# Mutating a nanobody against the helical face of NblA

The surface covered by this nanobody (VHH) is a mostly helical, hydrophobic patch with a charged rim on NblA, the phycobilisome degradation protein of Cyanophyceae. All structures and binding effects here are computed, not measured, and may be mistaken.

Target sequence: MMTPQVSAPQLSIEQIVLEIFSTRRITRTDRRRLMSMLLAKDFLSSEEQNSINRMFESLRQGAIRVVD

Starting binder: EVQLLESGGGLVQPGGSLRLSCAASGRNLNVYTMAWFRQAPGKERELVSEIDLRGSTNYADSVKGRFTISRDNSKNTLYLQMNSLKPEDTAVYYCNARFFLLPDEDGYWGQGTLVTVSS

Predicted structure:
């Protein structure tokens, strides 16, 4: 049985987006982290794209406050 | 990292047309707001047009009805079709890409392409 390689859990784009919706606040650290994750991926899954689209619309509508 | 390279500038008579292109390299550029800015000599750089990740466009009042922004995500290319050009459109035109979550940061810029409208 392989010993699982234990590291700090990496948050998915969906998990980061869900946490932001939960708090209704997005920090500069969150925004830079999302940017880095997106630049590292070759493409976004349908679920990831949907999460990003929801984030975009929520920011446009003012449902999420941008904080620093 | 995002790299941008503009082309298509040149000298054109008033009333003429030009099409600018911006070749972009990078991953998932479809989550960036892409824009054209211009800077005439002695003036501040100004927004000409932008297109967001959902394809919605905005235009400066001075170019509405004459310029059309578009993007082709399969080619990672941004375009600006400029019709009915006027001398006041003379400027260096810059391609810009900003991550939609960091709109207050400069993002990535191309080197610019010169458009001169003169008779």
């Amino acid at each position: 049985m392989m010993t699982p390689q234990v590291s700090a859990p990496q948050l998915s784009i969906e998990q980061i987006v869900l946490e932001i919706f939960s708090t209704r606040r997005i920090t500069r650290t969150d925004r830079r982290r999302l940017m880095s994750m997106l630049l590292a991926k070759d493409f976004l899954s349908s679920e990831e794209q949907n999460s990003i689209n929801r984030m975009f619309e929520s920011l446009r509508q003012g449902a999420i406050r941008v904080v620093d | 990292e995002v790299q941008l390279l503009e082309s298509g500038g040149g000298l054109v008579q008033p009333g003429g047309s030009l099409r600018l292109s911006c070749a972009a390299s990078g991953r998932n550029l479809n989550v960036y707001t892409m824009a054209w800015f211009r800077q005439a000599p002695g003036k501040e750089r100004e927004l000409v047009s932008e297109i967001d990740l959902r394809g919605s466009t905005n235009y400066a009042d001075s170019v509405k009805g004459r310029f059309t922004i578009s993007r082709d995500n399969s080619k990672n290319t941004l375009y600006l079709q400029m019709n009915s050009l006027k001398p006041e459109d003379t400027a260096v035109y810059y391609c810009n890409a900003r991550f939609f979550l960091l709109p207050d940061e400069d993002g990535y810029w191309g080197q610019g392409t010169l458009v001169t409208v003169s008779s």

Numbering is sequential along each chain and follows no antibody scheme. The starting binder's CDR1 lies against target L38, L39 and the loop that follows, CDR2 against F56, and CDR3 across the patch from L34 to L59. Each candidate is made from, and compared with, the current lead, initially this starting binder.

## D52→A and L102→I

Binder D52 in CDR2 rests on target F56, and L102 in CDR3 on target R31 and M35. Given D52→A and L102→I, the candidate is expected to fall far short of the current lead in binding. No reliable complex emerges, so the contacts cannot show whether the lost carboxylate or the new branching is responsible.

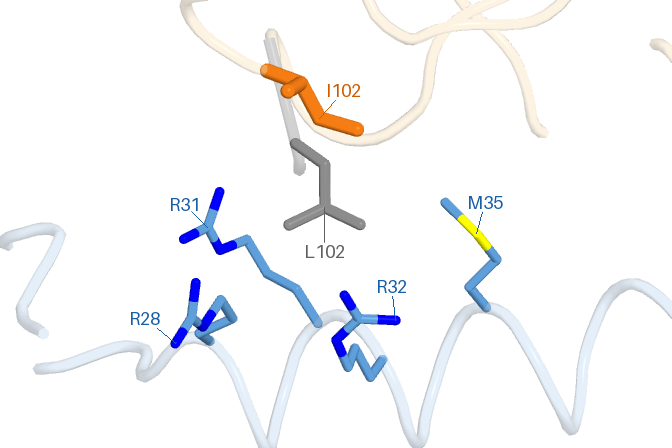
L102→I near target R28, R31, R32 and M35, with the old side chain gray, the new one orange and target residues blue. These views use one predicted model apiece and draw its polar contacts as dashes; only those that persist from model to model count as bonds in the text.

## V31→F and T33→I

In CDR1, binder V31 touches target L38, while T33 has no consistent partner. For the candidate carrying V31→F and T33→I, predicted association is favored over the current lead, and both mutations are carried forward.

Binder F31 reaches target L38, L44 and I52, while I33 stays unengaged. Binder F99 gains target L39, although N30 loses its hydrogen bond to target Q49 and L101 leaves target I26. The larger ring plausibly fills hydrophobic space that valine cannot reach, but neither mutation is tested alone.

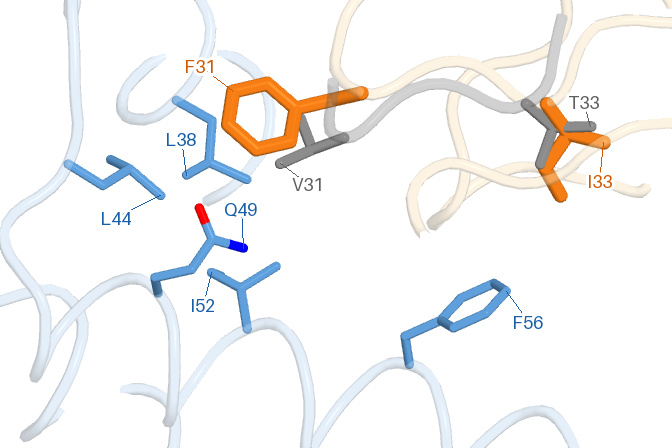
V31→F and T33→I with target L38, L44, Q49, I52 and F56.

## D52→T and R54→K

Binder D52 and R54 both lie against target F56. Applied to the current lead, D52→T with R54→K is predicted to disfavor binding. K54 still meets F56, but T52 only grazes it. Looser packing around that ring may be the cost, though either mutation could contribute.

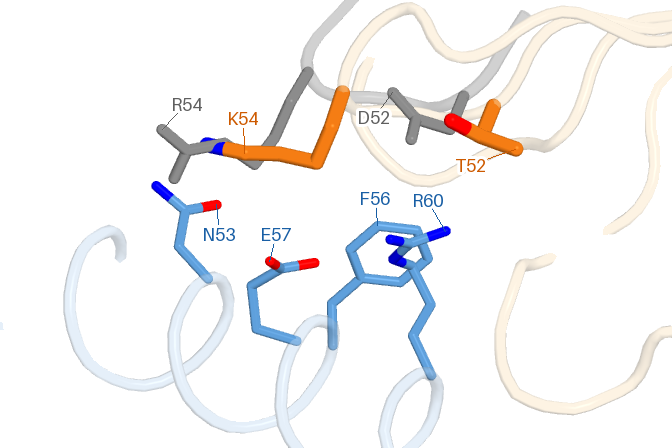
D52→T and R54→K with target N53, F56, E57 and R60.

## L101→Q

Binder L101 in CDR3 nestles against target R31, L34 and M55. The predicted verdict on L101→Q is a severely impaired binder. The model cannot place it with confidence. A polar amide among these largely nonpolar surfaces probably gives up water without finding replacement hydrogen bonds.

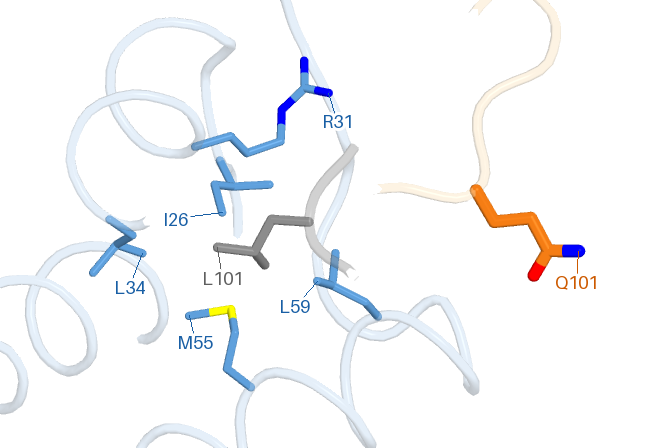
L101→Q, laid onto the earlier design's pose, with target I26, R31, L34, M55 and L59.

## F100→L, L102→P and D104→A

In CDR3, binder F100 contacts target L38, I52 and F56, while L102 leans on target R31 and D104 brushes it. With F100→L, L102→P and D104→A in place, the candidate is predicted to underperform the current lead by a wide margin. Its binding geometry is unresolved. Leucine offers less surface than the ring and proline constrains the loop, but their effects cannot be separated.

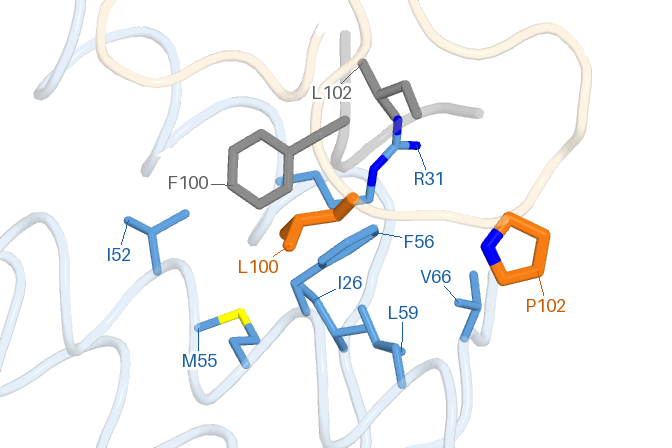
F100→L and L102→P with target I26, R31, I52, M55, F56 and L59.

## F99→V

Binder F99 in CDR3 covers target M35 and L39. What F99→V does to predicted binding is reduce it sharply. No dependable pose results. Valine may surrender the ring's packing while crowding the loop backbone with its β-branch.

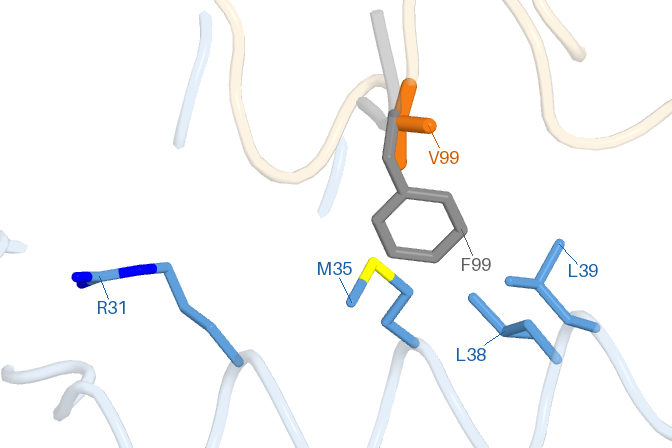
F99→V with target R31, M35, L38 and L39.

## F100→R

Binder F100 sits among target L38, I52 and F56. Given F100→R, the candidate is expected to bind less well than the current lead. Arginine retains only F56. Binder F31 and L101 also reach that ring and L102 meets target R28, but D52 loses target F56 and F99 loses target L39. Arginine's aliphatic stem probably replaces part of the packing, while its charge suits the hydrophobic site poorly.

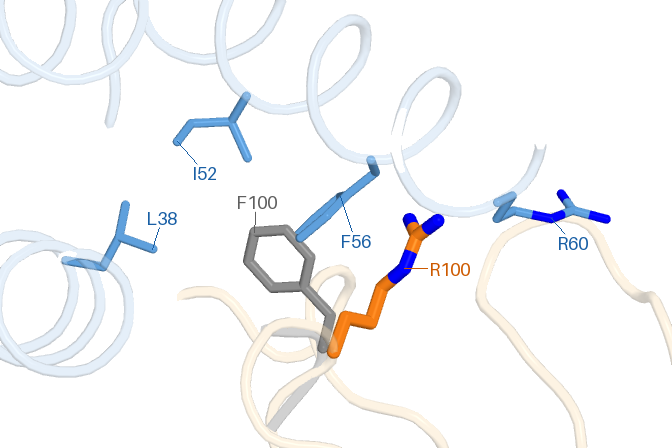
F100→R with target L38, I52, F56 and R60.

## R54→L

Binder R54 in CDR2 lies on target F56. For the candidate carrying R54→L, modelled association is favored over the current lead, which it replaces.

L54 packs against target N53, F56 and E57. Binder D52 gains a salt bridge to target R60, and N28 a hydrogen bond to the target L39 backbone. Leucine likely fits this helix surface more snugly, and removing a positive charge may free D52 to pair with R60.

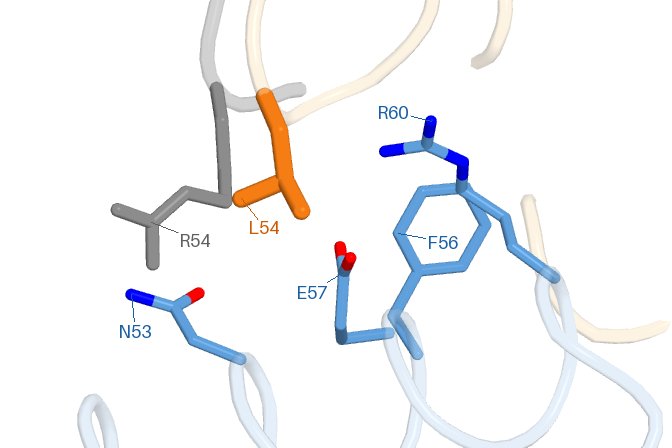
R54→L with target N53, F56, E57 and R60.

## N28→T and N30→S

Binder N28 in CDR1 hydrogen-bonds to the backbone of target L38, L39 and K41 and rests on L39, while N30 skims target Q49. Applied together, N28→T and N30→S disfavor binding in the prediction.

Neither new residue holds a partner. Binder R27 settles on target L39 but loses its hydrogen bonds to the A40 and K41 backbone and its salt bridge to D42. Threonine probably cannot reproduce the amide's grip on this helix end.

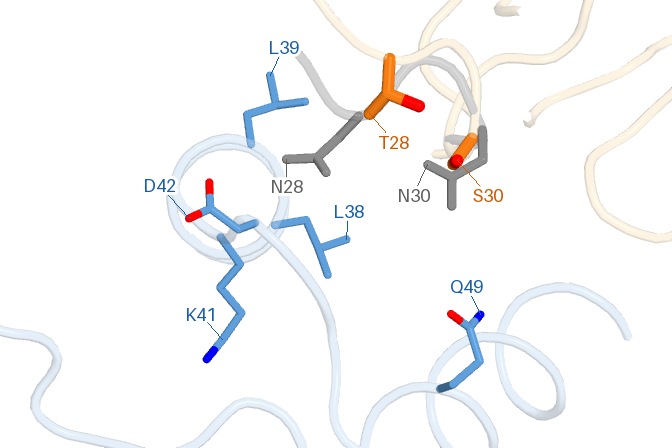
N28→T and N30→S with target L38, L39, K41, D42 and Q49.

## N28→T, N30→S and Y32→F

The same pair, removing binder N28's backbone bonds and N30's slight contact with target Q49, is joined by Y32→F, where the tyrosine grazes target L39. The computed verdict is an equivalent binder, and the current lead stays.

Binder F32 and F31 pack on target L39, S30 hydrogen-bonds to Q49, F100 gains L59 and L101 gains I26. T28 only brushes the target loop, and R27 again loses its polar links. As the sole difference from the previous candidate, Y32→F appears to offset the loss, perhaps through closer hydrophobic packing.

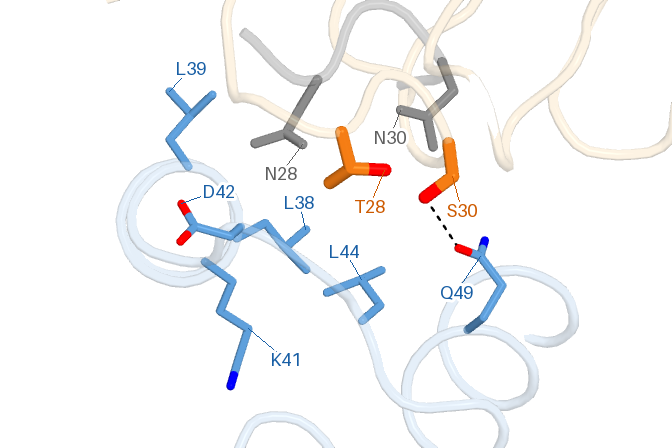
N28→T and N30→S with target L38, L39, K41, D42, L44 and Q49.

## L102→Y

Binder L102 now lightly touches target R31, R32 and M35. With L102→Y in place, the candidate is predicted to match the current lead, and it is not adopted. Tyrosine packs on target R31 and M35, and binder L101 gains a backbone hydrogen bond to R31. This edge apparently accommodates a ring without rewarding it.

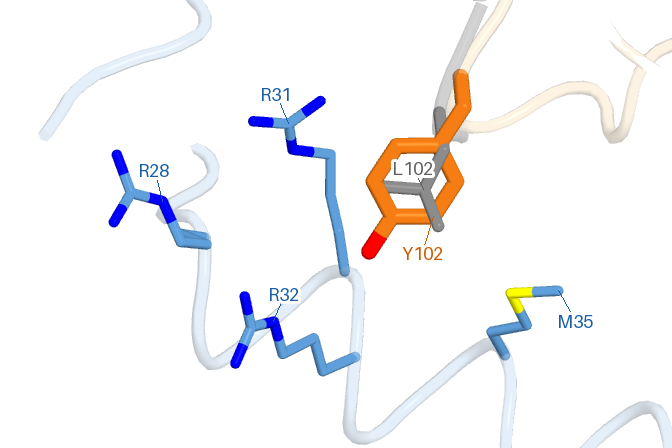
L102→Y with target R28, R31, R32 and M35.

## F99→V and L102→T

Binder F99 spans target M35, L38 and L39, while L102 skirts target R31, R32 and M35. F99→V with L102→T is expected to reduce binding greatly. The complex has no trustworthy arrangement. This echoes F99→V alone, so little can be learned about the threonine.

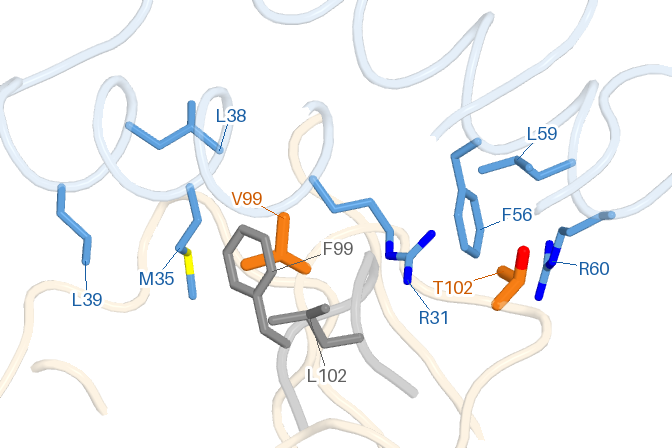
F99→V and L102→T with target R31, M35, L38, L39, F56, L59 and R60.

## F100→D

Binder F100 is surrounded by target L38, I52, M55 and F56. Given F100→D, the candidate is expected to fall far below the current lead in binding. It finds no convincing placement. Aspartate would bury a charge without even arginine's long stem to pack, which may explain the heavier penalty.

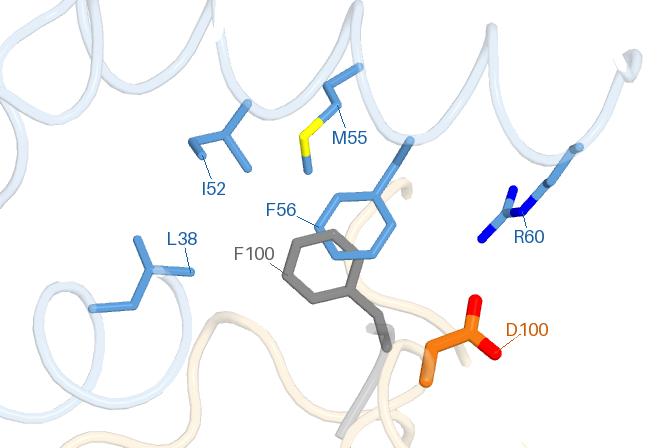
F100→D with target L38, I52, M55, F56 and R60.

## N28→E, S56→W and F99→I

Binder N28 grips the target backbone at L38, L39 and K41, S56 in CDR2 grazes target R60, and F99 covers target M35, L38 and L39. For the candidate carrying N28→E, S56→W and F99→I, predicted association is strongly disfavored. The pose is uncertain and no single cause can be assigned, although glutamate cannot donate hydrogen bonds as asparagine does, and isoleucine shares valine's β-branch.

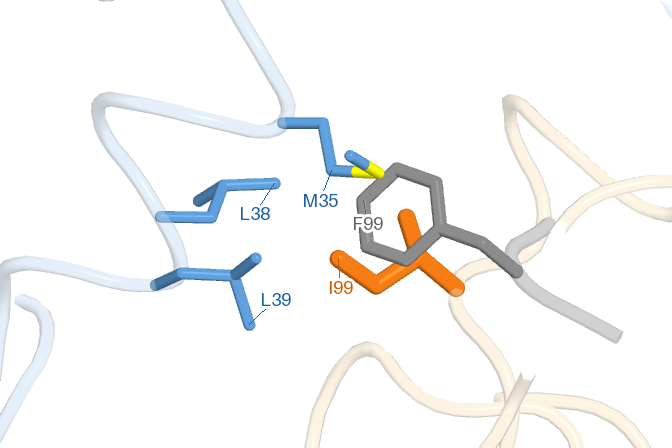
F99→I with target M35, L38 and L39.

## S56→E and E105→Q

Binder S56 brushes target R60, and E105 in CDR3 forms a salt bridge with target R32. Applied to the current lead, S56→E with E105→Q disfavors modelled binding. E56 still only skims R60, and Q105 has no partner. Binder R27 also trades its polar links for packing on target L39. The likely cost is an ion pair lost with none gained.

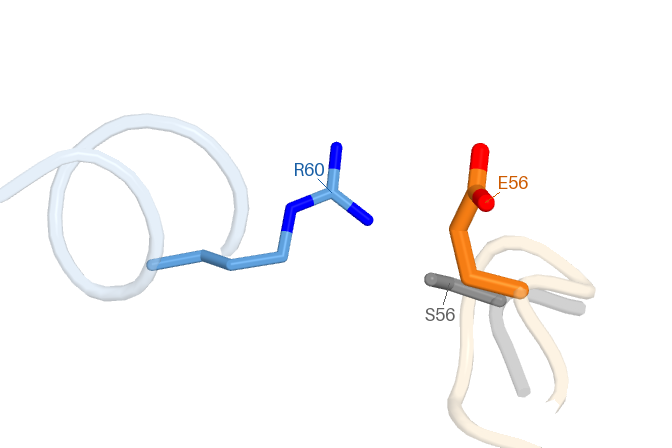
S56→E with target R60.

## N28→V, F31→M and F100→Y

Binder N28 bonds to the target backbone around L39, F31 contacts target L38, L44 and I52, and F100 contacts target L38, I52, M55 and F56. The predicted verdict on N28→V, F31→M and F100→Y is a greatly impaired binder. No credible docking emerges. Losing an amide, losing a ring and adding a hydroxyl to a nonpolar site could each contribute.

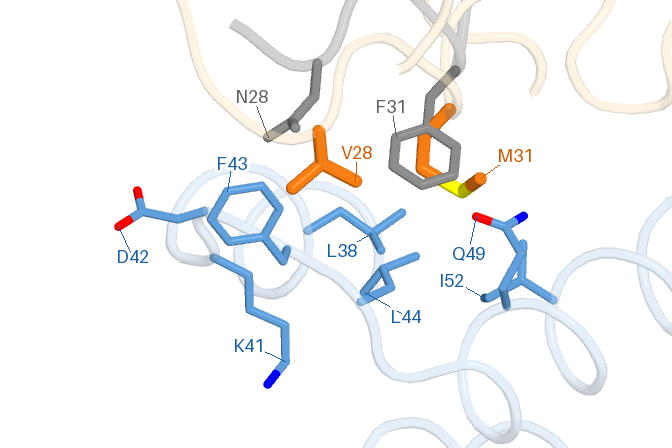
N28→V and F31→M with target L38, K41, D42, F43, L44, Q49 and I52.

## F99→L and D104→T

Binder F99 lies across target M35, L38 and L39, and D104 just reaches target R31. With F99→L and D104→T in place, the candidate is expected to underperform the current lead substantially.

L99 keeps only M35, and T104 makes no lasting contact. Binder R27 loses its bonds to the target A40 and K41 backbone, and N28 its bond to L38. The interface seems to loosen with nothing in compensation, though the mutations' shares are unknown.

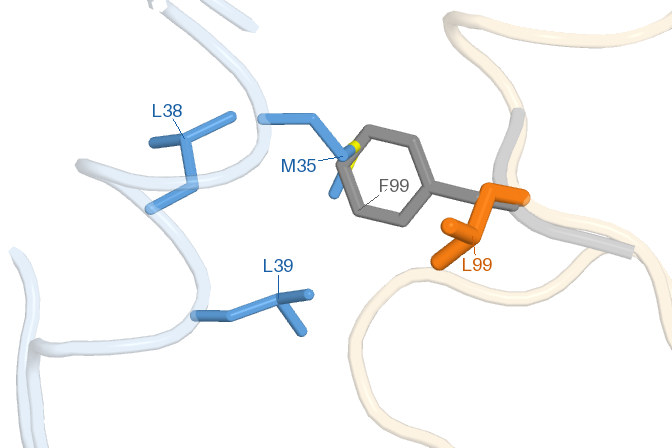
F99→L with target M35, L38 and L39.

## N28→D, L102→I and E105→G

Binder N28 holds the target backbone at L38, L39 and K41, L102 skims target R31, R32 and M35, and E105 pairs with target R32. N28→D, L102→I and E105→G together are predicted to reduce binding steeply.

I102 packs on target M35, but D28 and G105 are disengaged, and R27 again exchanges its polar links for contact with target L39. Releasing polar anchors on both sides of the patch probably outweighs the added packing.

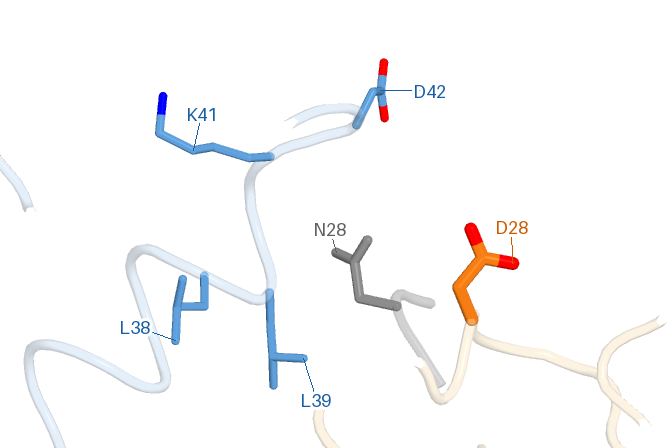
N28→D with target L38, L39, K41 and D42.

## N30→S, M34→L and F99→S

Binder N30 grazes target Q49, M34 has no regular target contact, and F99 covers target M35, L38 and L39. Given N30→S, M34→L and F99→S, the candidate is expected to surpass the current lead in binding, and all three are kept.

S30 hydrogen-bonds to target Q49 through backbone and side chain, binder L34 stays out of contact, and S99 retains only target M35. Binder F31 and Y32 gain M35, and I33 gains target F56, while R27 loses its bonds to the target A40 and K41 backbone and N28 its bond to L38. A small, polar serine may let CDR1 close onto the patch in a way that valine, isoleucine and leucine do not, but no mutation here is isolated.

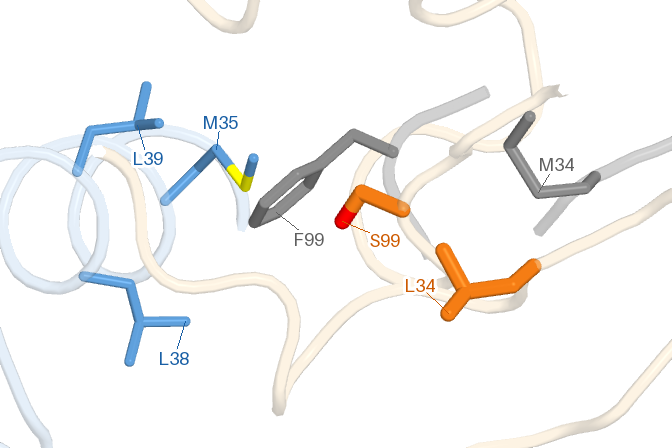
F99→S and M34→L with target M35, L38 and L39.

## The resulting design

The best design overall carries N30→S, V31→F, T33→I, M34→L, R54→L and F99→S. It is predicted to bind far better than the starting binder, with a confidently modelled interface.

Final sequence: EVQLLESGGGLVQPGGSLRLSCAASGRNLSFYILAWFRQAPGKERELVSEIDLLGSTNYADSVKGRFTISRDNSKNTLYLQMNSLKPEDTAVYYCNARSFLLPDEDGYWGQGTLVTVSS

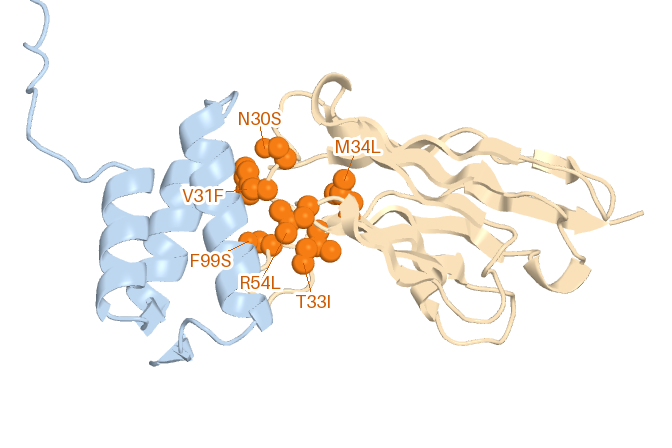
The whole final complex, with the target pale blue, the binder pale orange and side chains that differ from the start as orange spheres.

## What the target wants

The predictions favor a hydrophobic center. Binder F100 covers target I52, M55, F56 and L59, and L101 covers target R31, L34 and M35. F31 and Y32 add aromatic packing around target M35, while I33, L53 and L54 gather around target F56. At position 54, leucine is preferred to arginine.

At the rim, the favored design pairs binder D52 with target R60, E105 with target R32, S30 with target Q49, and R27 with the target L39 backbone. Position 102 accepts leucine or tyrosine. Position 99 seems to depend on context: phenylalanine serves, as does serine alongside N30→S and M34→L, whereas every candidate with a branched aliphatic residue there fares much worse.

The predictions argue against charge at binder position 100 and a polar amide at 101. They also suggest keeping D52, E105 and N28, since no candidate replacing any of them improves on its lead, although those replacements always come with other mutations.